The binder, an antibody Fv, covered a largely acidic surface of helices and loops, broken by aromatic and aliphatic patches, on a gamma-glutamylcyclotransferase AIG2-like domain-containing protein from Paenibacillaceae.

Target sequence: MIRAVHVFVYGSLLPGECNHGIAAPWVLDARPGEVRGRLVDCGAWPALVRGEDALAGRVRGMWLTVRPEALAALDELEDFIGPESPNEYERIWVRDASGQPLEGWAYVWPDARGLPYMTETYWPDRQNKR

Starting Fv: VH: QVQLQESGPGLVKPSETLSLTCTVSGFSITINNYHWVRQAPGKGLEWLGVILGSAKAEYNTPFTSRLTISVDTSKNQFSLKLSSVTAADTAVYYCARQRGRAPYHWGQGTLVTVSS VL: EIVLTQSPDFQSVTPKEKVTITCRASQSVRIALHWYQQKPDQSPKLLIKHATTLESGIPSRFSGSGSGTDFTLTINSLEAEDAATYYCQQYNGLPLTFGQGTKLEIK

Modelled complex:
């Protein structure tokens, strides 16, 4: 039996984006999805904000089914040390918002940290903005 | 335990190519991102670029025409080539492994002098 | 490119004094700012990550504050081993940039 977990990715870890290769050795499956929240633009990558002022929003991304060993590599990329620790991103359990029976991990911010929310709900669309 | 070690010639002639290698132990270089940073004697730190786990590199703007960062996964090494060097390229060169979105584990650095 | 300007460039200080170093960003970097210490002939050492978080193993006399464009590193009671050059560094976006450095010397 292959042990697996689900991770929602929405930025640099998306298939075709610059950091996907960090997760790729562990990926067993990928499918489109959405989670509640909004994006902020951190320059080269986004953050998914899931604070109270953002939860009405929806963000498109991909559910990656990965072997659990991937979490160590992803935790290091996102600087998630652990619960109640000084983390850059918090790793939390989230549910799909598009009606799929999917849930799993995502790397998020609990608030926008003073940044304006993006109007885009899908990080790759930032390059088509006018 | 992560260790990074820079290696390469300490002396390079003007107009030639500066070539350095960083050997990484303790982690696979395909799992994270790795940076080159330099420091001219008596000066501040200057970010040169990063090689991503996908082997795609991003460069600081002044270096885009002269700098190549590459990876050799079989040796767990990544490398820097800086072409057409001048005395202004004399510096201590550091390699570093990323944690979060910034350099975190640093090598000890290696001085490269550009001189005739 | 995000320019980081530190102040002062240099300060001669007495042990046990409180020392304040500032870093100003040319545009908001939110909390995406690190502080490094570099002693002569050594590689940089991370002191403060994410503007305010003390790195593991760093003495509690070091603290960081600020967000957005204005940041401060504080050494609450300076010790002799704190003589070093201090750099702020932003990671809000590429290219990564450093402040020009602040050199502290002991009187």
């Amino acid at each position: 039996m292959i042990r697996a977990v689900h991770v929602f990715v929405y930025g640099s870890l998306l298939p075709g984006e610059c950091n996907h290769g960090i997760a790729a050795p562990w990926v067993l499956d990928a499918r489109p999805g959405e989670v509640r929240g909004r994006l902020v633009d951190c320059g080269a990558w986004p953050a998914l904000v899931r604070g109270e002022d953002a939860l009405a929003g929806r963000v498109r991304g991909m559910w990656l089914t990965v072997r659990p060993e991937a979490l160590a590599a992803l935790d290091e990329l996102e600087d998630f040390i652990g619960p109640e620790s000084p983390n850059e991103y918090e790793r939390i359990w989230v549910r799909d918002a598009s009606g799929q029976p999917l849930e799993g991990w995502a790397y998020v911010w609990p608030d926008a940290r003073g940044l304006p929310y993006m109007t885009e709900t899908y990080w790759p669309d930032r390059q088509n903005k006018r | 335990q992560v260790q990074l070690q820079e290696s390469g010639p300490g002396l390079v002639k003007p107009s030639e190519t500066l070539s350095l290698t960083c050997t990484v132990s303790g982690f696979s270089i395909t799992i994270n991102n790795y940076h080159w940073v330099r420091q001219a004697p008596g000066k501040g730190l200057e970010w040169l670029g990063v090689i991503l786990g996908s082997a795609k590199a991003e460069y600081n703007t002044p270096f885009t025409s002269r700098l190549t960062i590459s990876v050799d996964t079989s040796k767990n090494q990544f490398s820097l080539k800086l072409s057409s060097v001048t005395a202004a390229d004399t510096a201590v060169y550091y390699c570093a492994r990323q944690r979060g979105r910034a350099p975190y584990h640093w090598g000890q650095g290696t001085l490269v002098t550009v001189s005739s | 490119e995000i320019v980081l300007t530190q102040s002062p460039d240099f300060q001669s200080v007495t042990p046990k004094e409180k020392v304040t170093i500032t870093c100003r960003a040319s545009q908001s970097v939110r909390i995406a700012l690190h502080w490094y210490q570099q002693k002569p002939d050594q590689s940089p050492k991370l002191l403060i990550k994410h503007a305010t978080t003390l790195e593991s193993g760093i003495p509690s006399r070091f603290s960081g504050s600020g967000s957005g464009t204005d940041f401060t590193l504080t050494i609450n009671s300076l010790e002799a081993e704190d003589a070093a050059t201090y750099y702020c560094q932003q990671y809000n976006g590429l290219p990564l940039t450093f402040g020009q450095g602040t050199k502290l010397e002991i009187k």

Nothing here was made or assayed; structures and outcomes alike were computed. Binder residues are marked HC (heavy chain) or LC (light chain), unmarked residues belong to the target, and numbering runs sequentially along each chain. Each step mutated the incumbent, the best design up to that point.

## Step 1: HC H105K/LC K49N

HC H105 had no lasting contact, while the framework residue LC K49 formed a salt bridge with D79. Under these mutations, interaction with the target was predicted to be strongly disfavoured. The Fv could no longer be placed reliably. Losing the charge opposite D79 is a plausible cause, though neither mutation was tried alone.

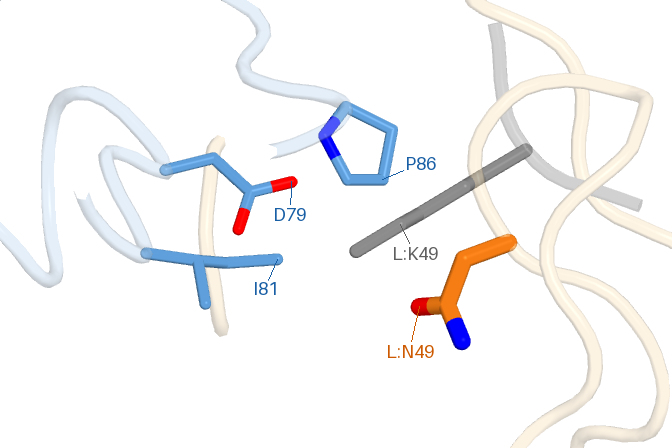
LC K49N near D79, I81 and P86, with the old side chain gray, the new one orange and target residues blue. Only one of the repeated predictions is pictured each time, with dashes for its possible hydrogen bonds; the description keeps to bonds found in a majority of the models.

## Step 2: LC Y91D/N92S

LC Y91 grazed W45, and LC N92 brushed C42, G43 and A44. In predicted binding, this variant was impaired. LC D91 and LC H50 now lay against W45, but LC E55 sat close to D79. I suspect that repulsion, together with trading an aromatic ring for a carboxylate on an acidic surface.

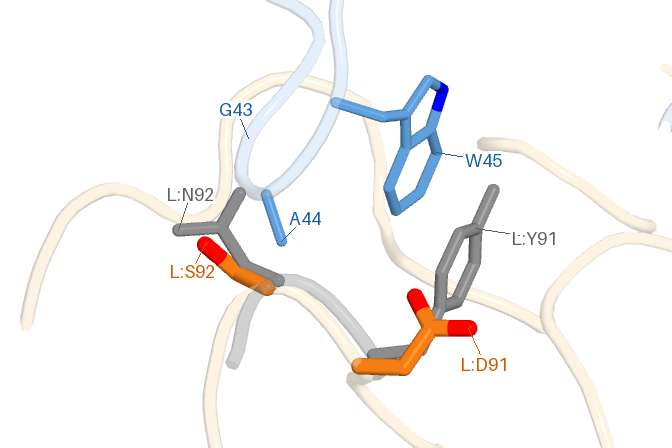
LC Y91D/N92S near G43, A44 and W45, with the old binder laid onto the new pose.

## Step 3: HC I31T/LC L94A

HC I31 rested on A73, and LC L94 made no persistent contact. As I read the prediction, this pair was a gain for binding, and it became the incumbent. HC T31 only skimmed I22, W26 and A73, but HC R99 settled against E76, HC R101 hydrogen-bonded to S12, and LC K49 to the P86 backbone. Smaller side chains may have let the Fv seat better, though I cannot credit either separately.

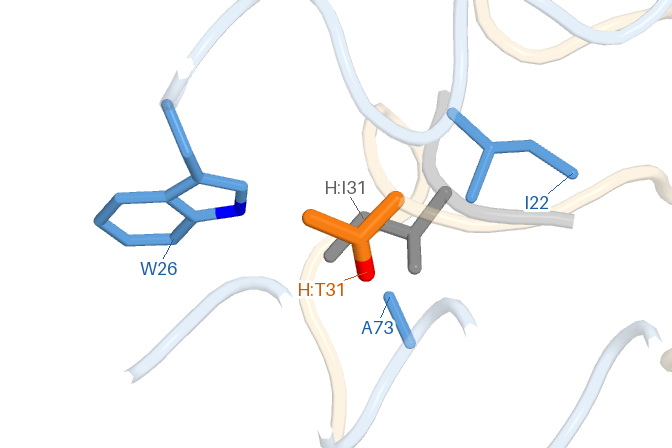
HC I31T beside I22, W26 and A73.

## Step 4: HC N32H/A55E/K56F

HC N32 lightly touched I22 and E76; the other two had no stable partner. The computed consequence for complex formation was a loss. HC H32 packed against A73 and E76 and hydrogen-bonded to the latter, while HC R101 exchanged its bond to S12 for one to the L77 backbone. These contacts hardly explain the loss; making CDR-H2 more negative may have suited the acidic target poorly.

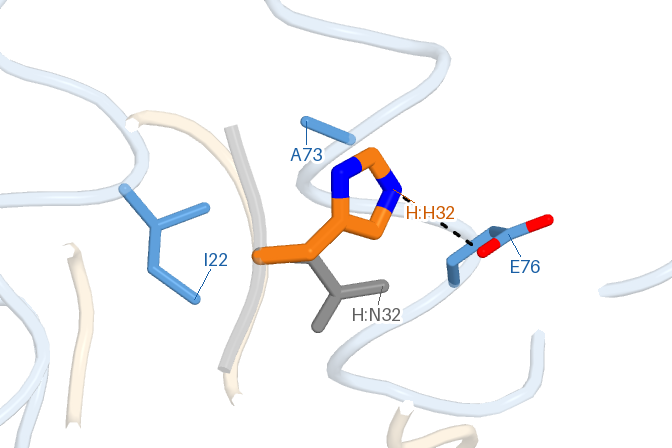
HC N32H beside I22, A73 and E76.

## Step 5: HC N32H/LC I31L/LC N92S

HC N32 still grazed I22 and E76, LC I31 lay on W109, and LC N92 shared a backbone hydrogen bond with A44. Predicted binding went up, and all three mutations were carried forward. HC H32 packed against E76, LC L31 against R113, and HC R101 gained a bond to the L77 backbone. LC S92 kept the A44 bond, which needs no particular side chain. Better packing from both chains probably helped.

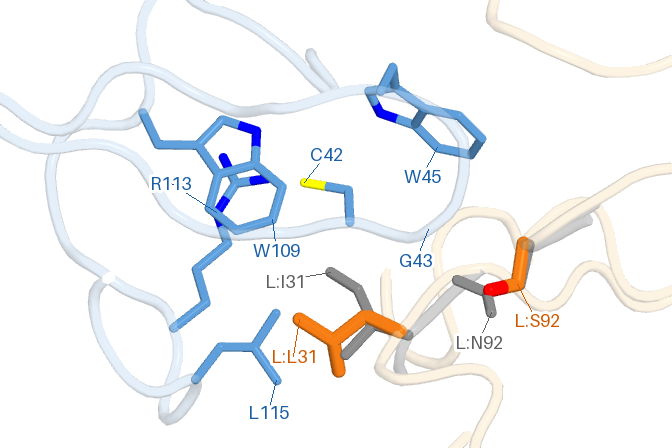
LC I31L/N92S with C42, G43, W45, W109, R113 and L115.

## Step 6: HC K56F/HC Q98E/LC A32S

HC K56 had no regular contact, HC Q98 brushed E76 and L77, and LC A32 sat against W45. In this variant the modelled interaction was roughly preserved, and the incumbent stayed. LC Y91 gained a hydrogen bond to E88 and HC N33 met I22, but LC S32 only grazed W45 and HC R101 lost its L77 bond. Gains and losses may have cancelled.

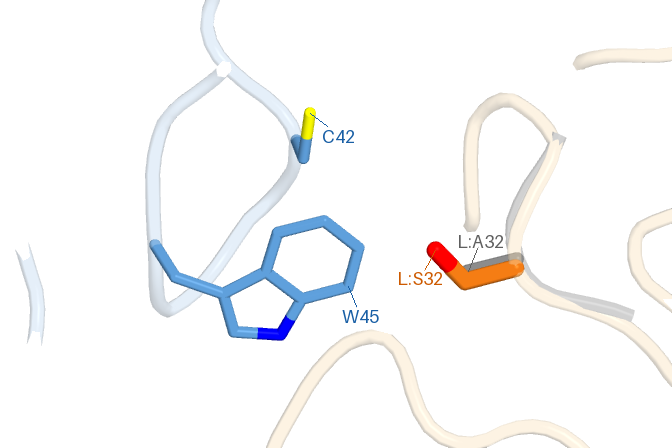
LC A32S beside C42 and W45.

## Step 7: LC Y91N

In the incumbent, LC Y91 packed against W45. With asparagine there, the predicted interaction was strongly disfavoured. LC N91 still reached W45, but HC R101 lost S12, LC K49 and LC T53 lost their packing against P86, and LC E55 approached D79, as in step 2. The large ring probably holds the Fv in an orientation that short polar side chains cannot support.

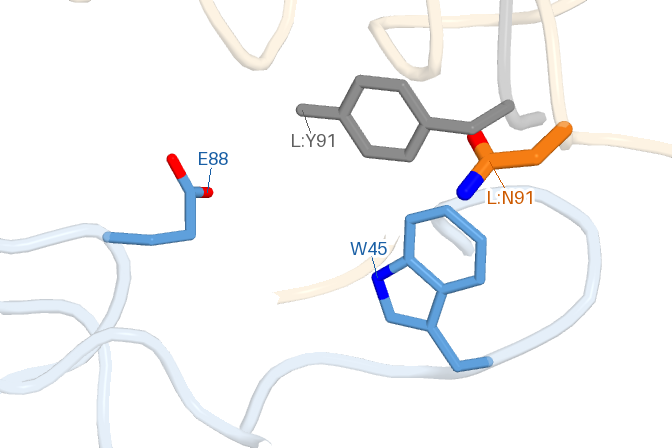
LC Y91N beside W45 and E88.

## Step 8: HC R99F/LC H50F

HC R99 formed salt bridges with E76 and D79, and LC H50 lay against E88. In terms of computed binding, the variant was impaired. The phenylalanines retained packing, with LC F50 also reaching W109 and R113, but those salt bridges vanished, as did hydrogen bonds to the L77 and P86 backbones and the packing of HC H32 against E76. Nonpolar contact seems a poor substitute for charge pairing here.

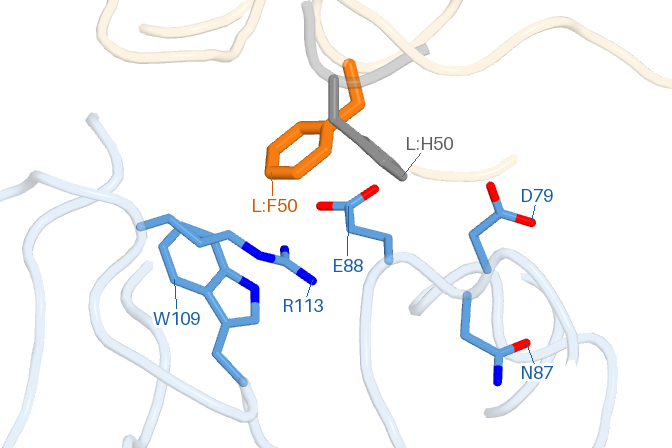
LC H50F among D79, N87, E88, W109 and R113.

## Step 9: HC T30D

HC T30 made glancing contact with G21, I22 and P25. I read the prediction as a non-event for binding, and the mutation was not kept. HC D30 still skimmed G21 and P25. This position probably lies far enough out on the rim to tolerate a negative charge.

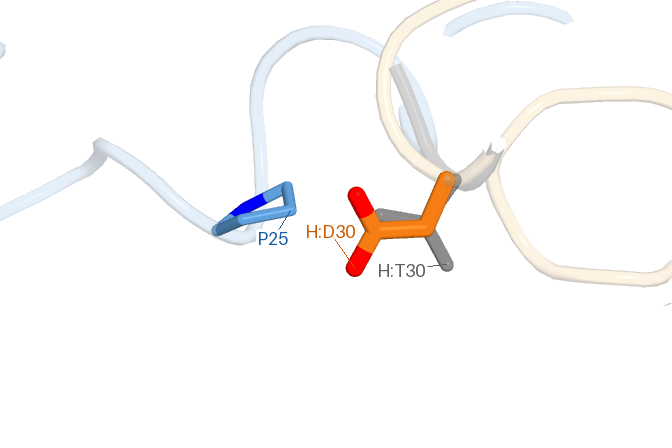
HC T30D beside P25.

## Step 10: HC N33S/L52G/R97K

HC N33 hydrogen-bonded to N19, HC L52 covered C18, and HC R97 paired with E76. For complex formation, the predicted result was a loss. HC K97 kept its salt bridge, but the serine and glycine had no stable contacts, and HC R99 lost its bridge to E76. The shortened side chains likely gave up the C18 and N19 patch, although the lysine may share the blame.

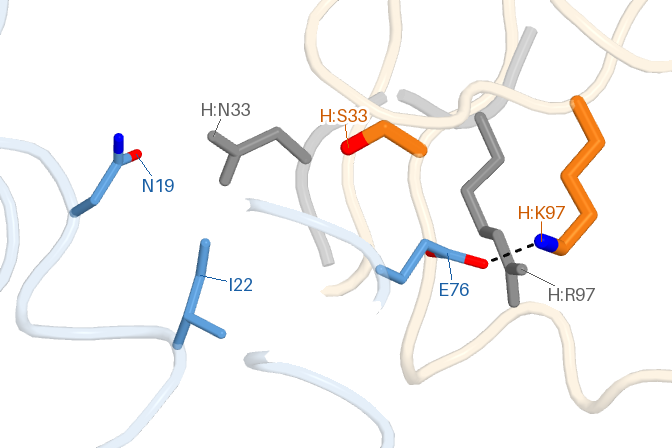
HC N33S/R97K near N19, I22 and E76.

## Step 11: HC T31V/HC L52Q/LC R30G

HC T31 now rested on W26, and HC L52 on C18. LC R30 lay along D41, C42, G43 and L115, holding D41 by a salt bridge and a hydrogen bond to its backbone. Predicted binding went down sharply. HC V31 kept W26 and HC Q52 bonded to the C18 backbone, whereas LC G30 merely brushed L115. The missing arginine is my main suspect, since glycine replaces neither its reach nor its charge.

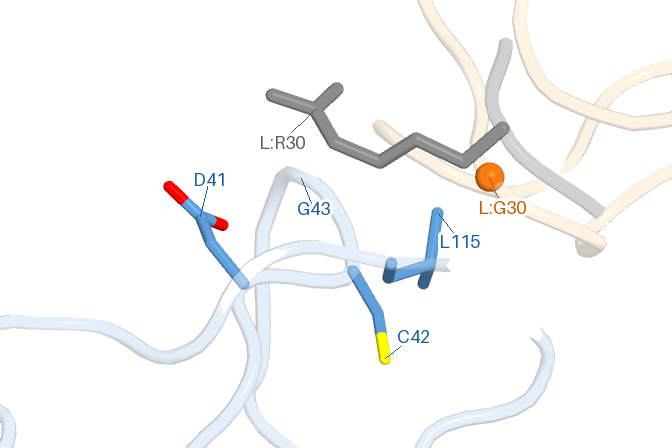
LC R30G near D41, C42, G43 and L115.

## Step 12: HC Q98E

HC Q98 had only slight contact with E76 and L77. In this variant the modelled interaction was strengthened, making it the incumbent. HC E98 touched those residues just as lightly, while LC Y91 gained a hydrogen bond to E88 and HC R101 lost its L77 bond. The benefit looks indirect, perhaps from glutamate organizing the arginine-rich CDR-H3. The same shifts appeared in step 6, where the accompanying mutations may have masked a gain.

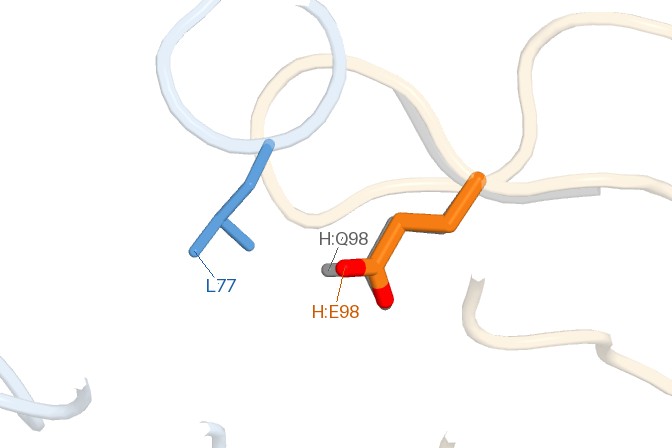
HC Q98E beside L77.

## Step 13: LC L54R

LC L54 just grazed P86. Under this mutation, the interaction was predicted to be essentially unaffected, so the incumbent stood. LC R54 also grazed P86 and found no acidic partner, suggesting that extra positive charge does little unless it is well placed.

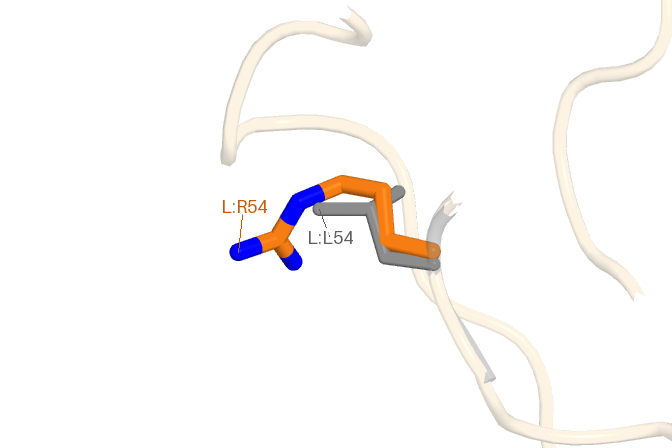
LC L54R, with no target residue close enough to be drawn.

## Step 14: HC T31W/R99F

HC T31 packed against W26, and HC R99 both lay along and salt-bridged E76 and D79. As for predicted binding, this variant was severely impaired. No dependable pose emerged. Both variants containing HC R99F had now lost ground, and the larger fall here may reflect tryptophan crowding W26.

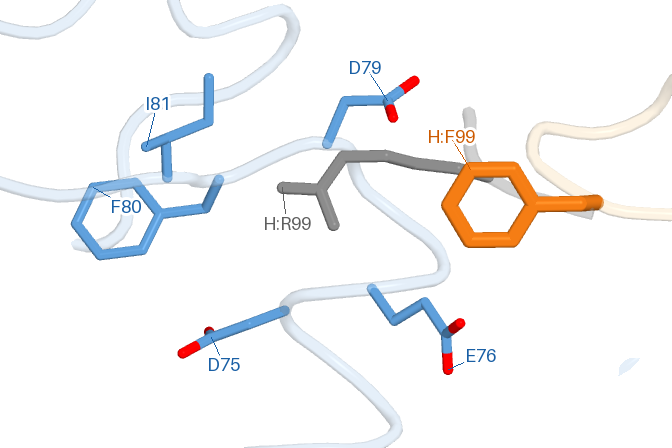
HC R99F near D75, E76, D79, F80 and I81.

## Step 15: HC T31M/HC G100K/LC R30E

HC T31 sat on W26, HC G100 bonded backbone to backbone with E76 and L77, and LC R30 held the D41 region. I took the computed result as a large loss for binding. The pose was too uncertain to assign contacts. Glutamate could repel D41, and lysine might not fit where glycine brought the backbones together, but the effects cannot be separated.

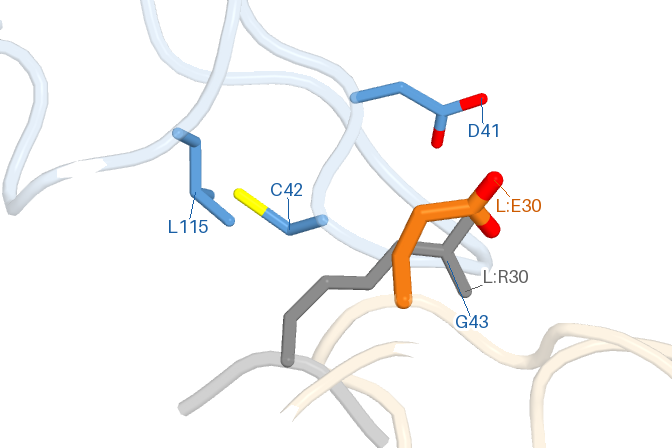
LC R30E near D41, C42, G43 and L115.

## Step 16: HC L52T/HC E98F/LC R30L

HC L52 covered C18, HC E98 skimmed E76 and L77, and LC R30 paired with D41. The predicted consequence for the complex was a heavy loss. No trustworthy placement was found to explain it. Every replacement of LC R30 had coincided with a large fall, consistent with a need for its charge, though always alongside other mutations.

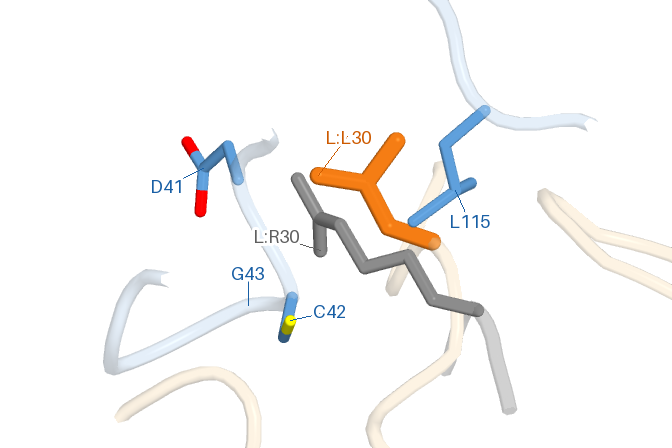
LC R30L near D41, C42, G43 and L115.

## What the target wants

The best design came from step 12 and carried HC I31T/N32H/Q98E and LC I31L/N92S/L94A. It was predicted to bind far better than the start, with a confidently modelled interface.

Final Fv: VH: QVQLQESGPGLVKPSETLSLTCTVSGFSITTHNYHWVRQAPGKGLEWLGVILGSAKAEYNTPFTSRLTISVDTSKNQFSLKLSSVTAADTAVYYCARERGRAPYHWGQGTLVTVSS VL: EIVLTQSPDFQSVTPKEKVTITCRASQSVRLALHWYQQKPDQSPKLLIKHATTLESGIPSRFSGSGSGTDFTLTINSLEAEDAATYYCQQYSGAPLTFGQGTKLEIK

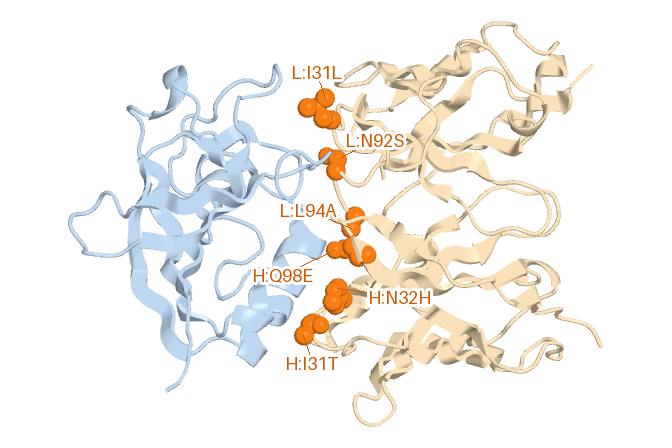
The final complex, with the target pale blue, the binder pale orange and side chains that differ from the start as orange spheres.

The predictions favour long, basic side chains placed directly opposite the target's carboxylates: HC R97 and HC R99 at E76, HC R99 and LC K49 at D79, HC R101 at E78, and LC R30 at D41. They also favour keeping HC G100, whose backbone meets that of E76 and L77.

Around those charges, the models prefer aromatic LC Y91 and small LC A32 against W45, aliphatic LC L31 across W109, R113 and L115, and LC H50 against E88. On the heavy chain, they favour compact HC T31 at W26, the ring of HC H32 at A73 and E76, polar HC N33 at N19, and hydrophobic HC L52 at C18. HC Q98E was the only mutation to improve predicted binding on its own, so even a residue with little contact can matter.

The predictions argue against removing paired basic residues or putting a short polar residue in place of LC Y91 and, less certainly, against adding bulk at HC T31 or HC G100. Changing charge at the rim offered no predicted benefit.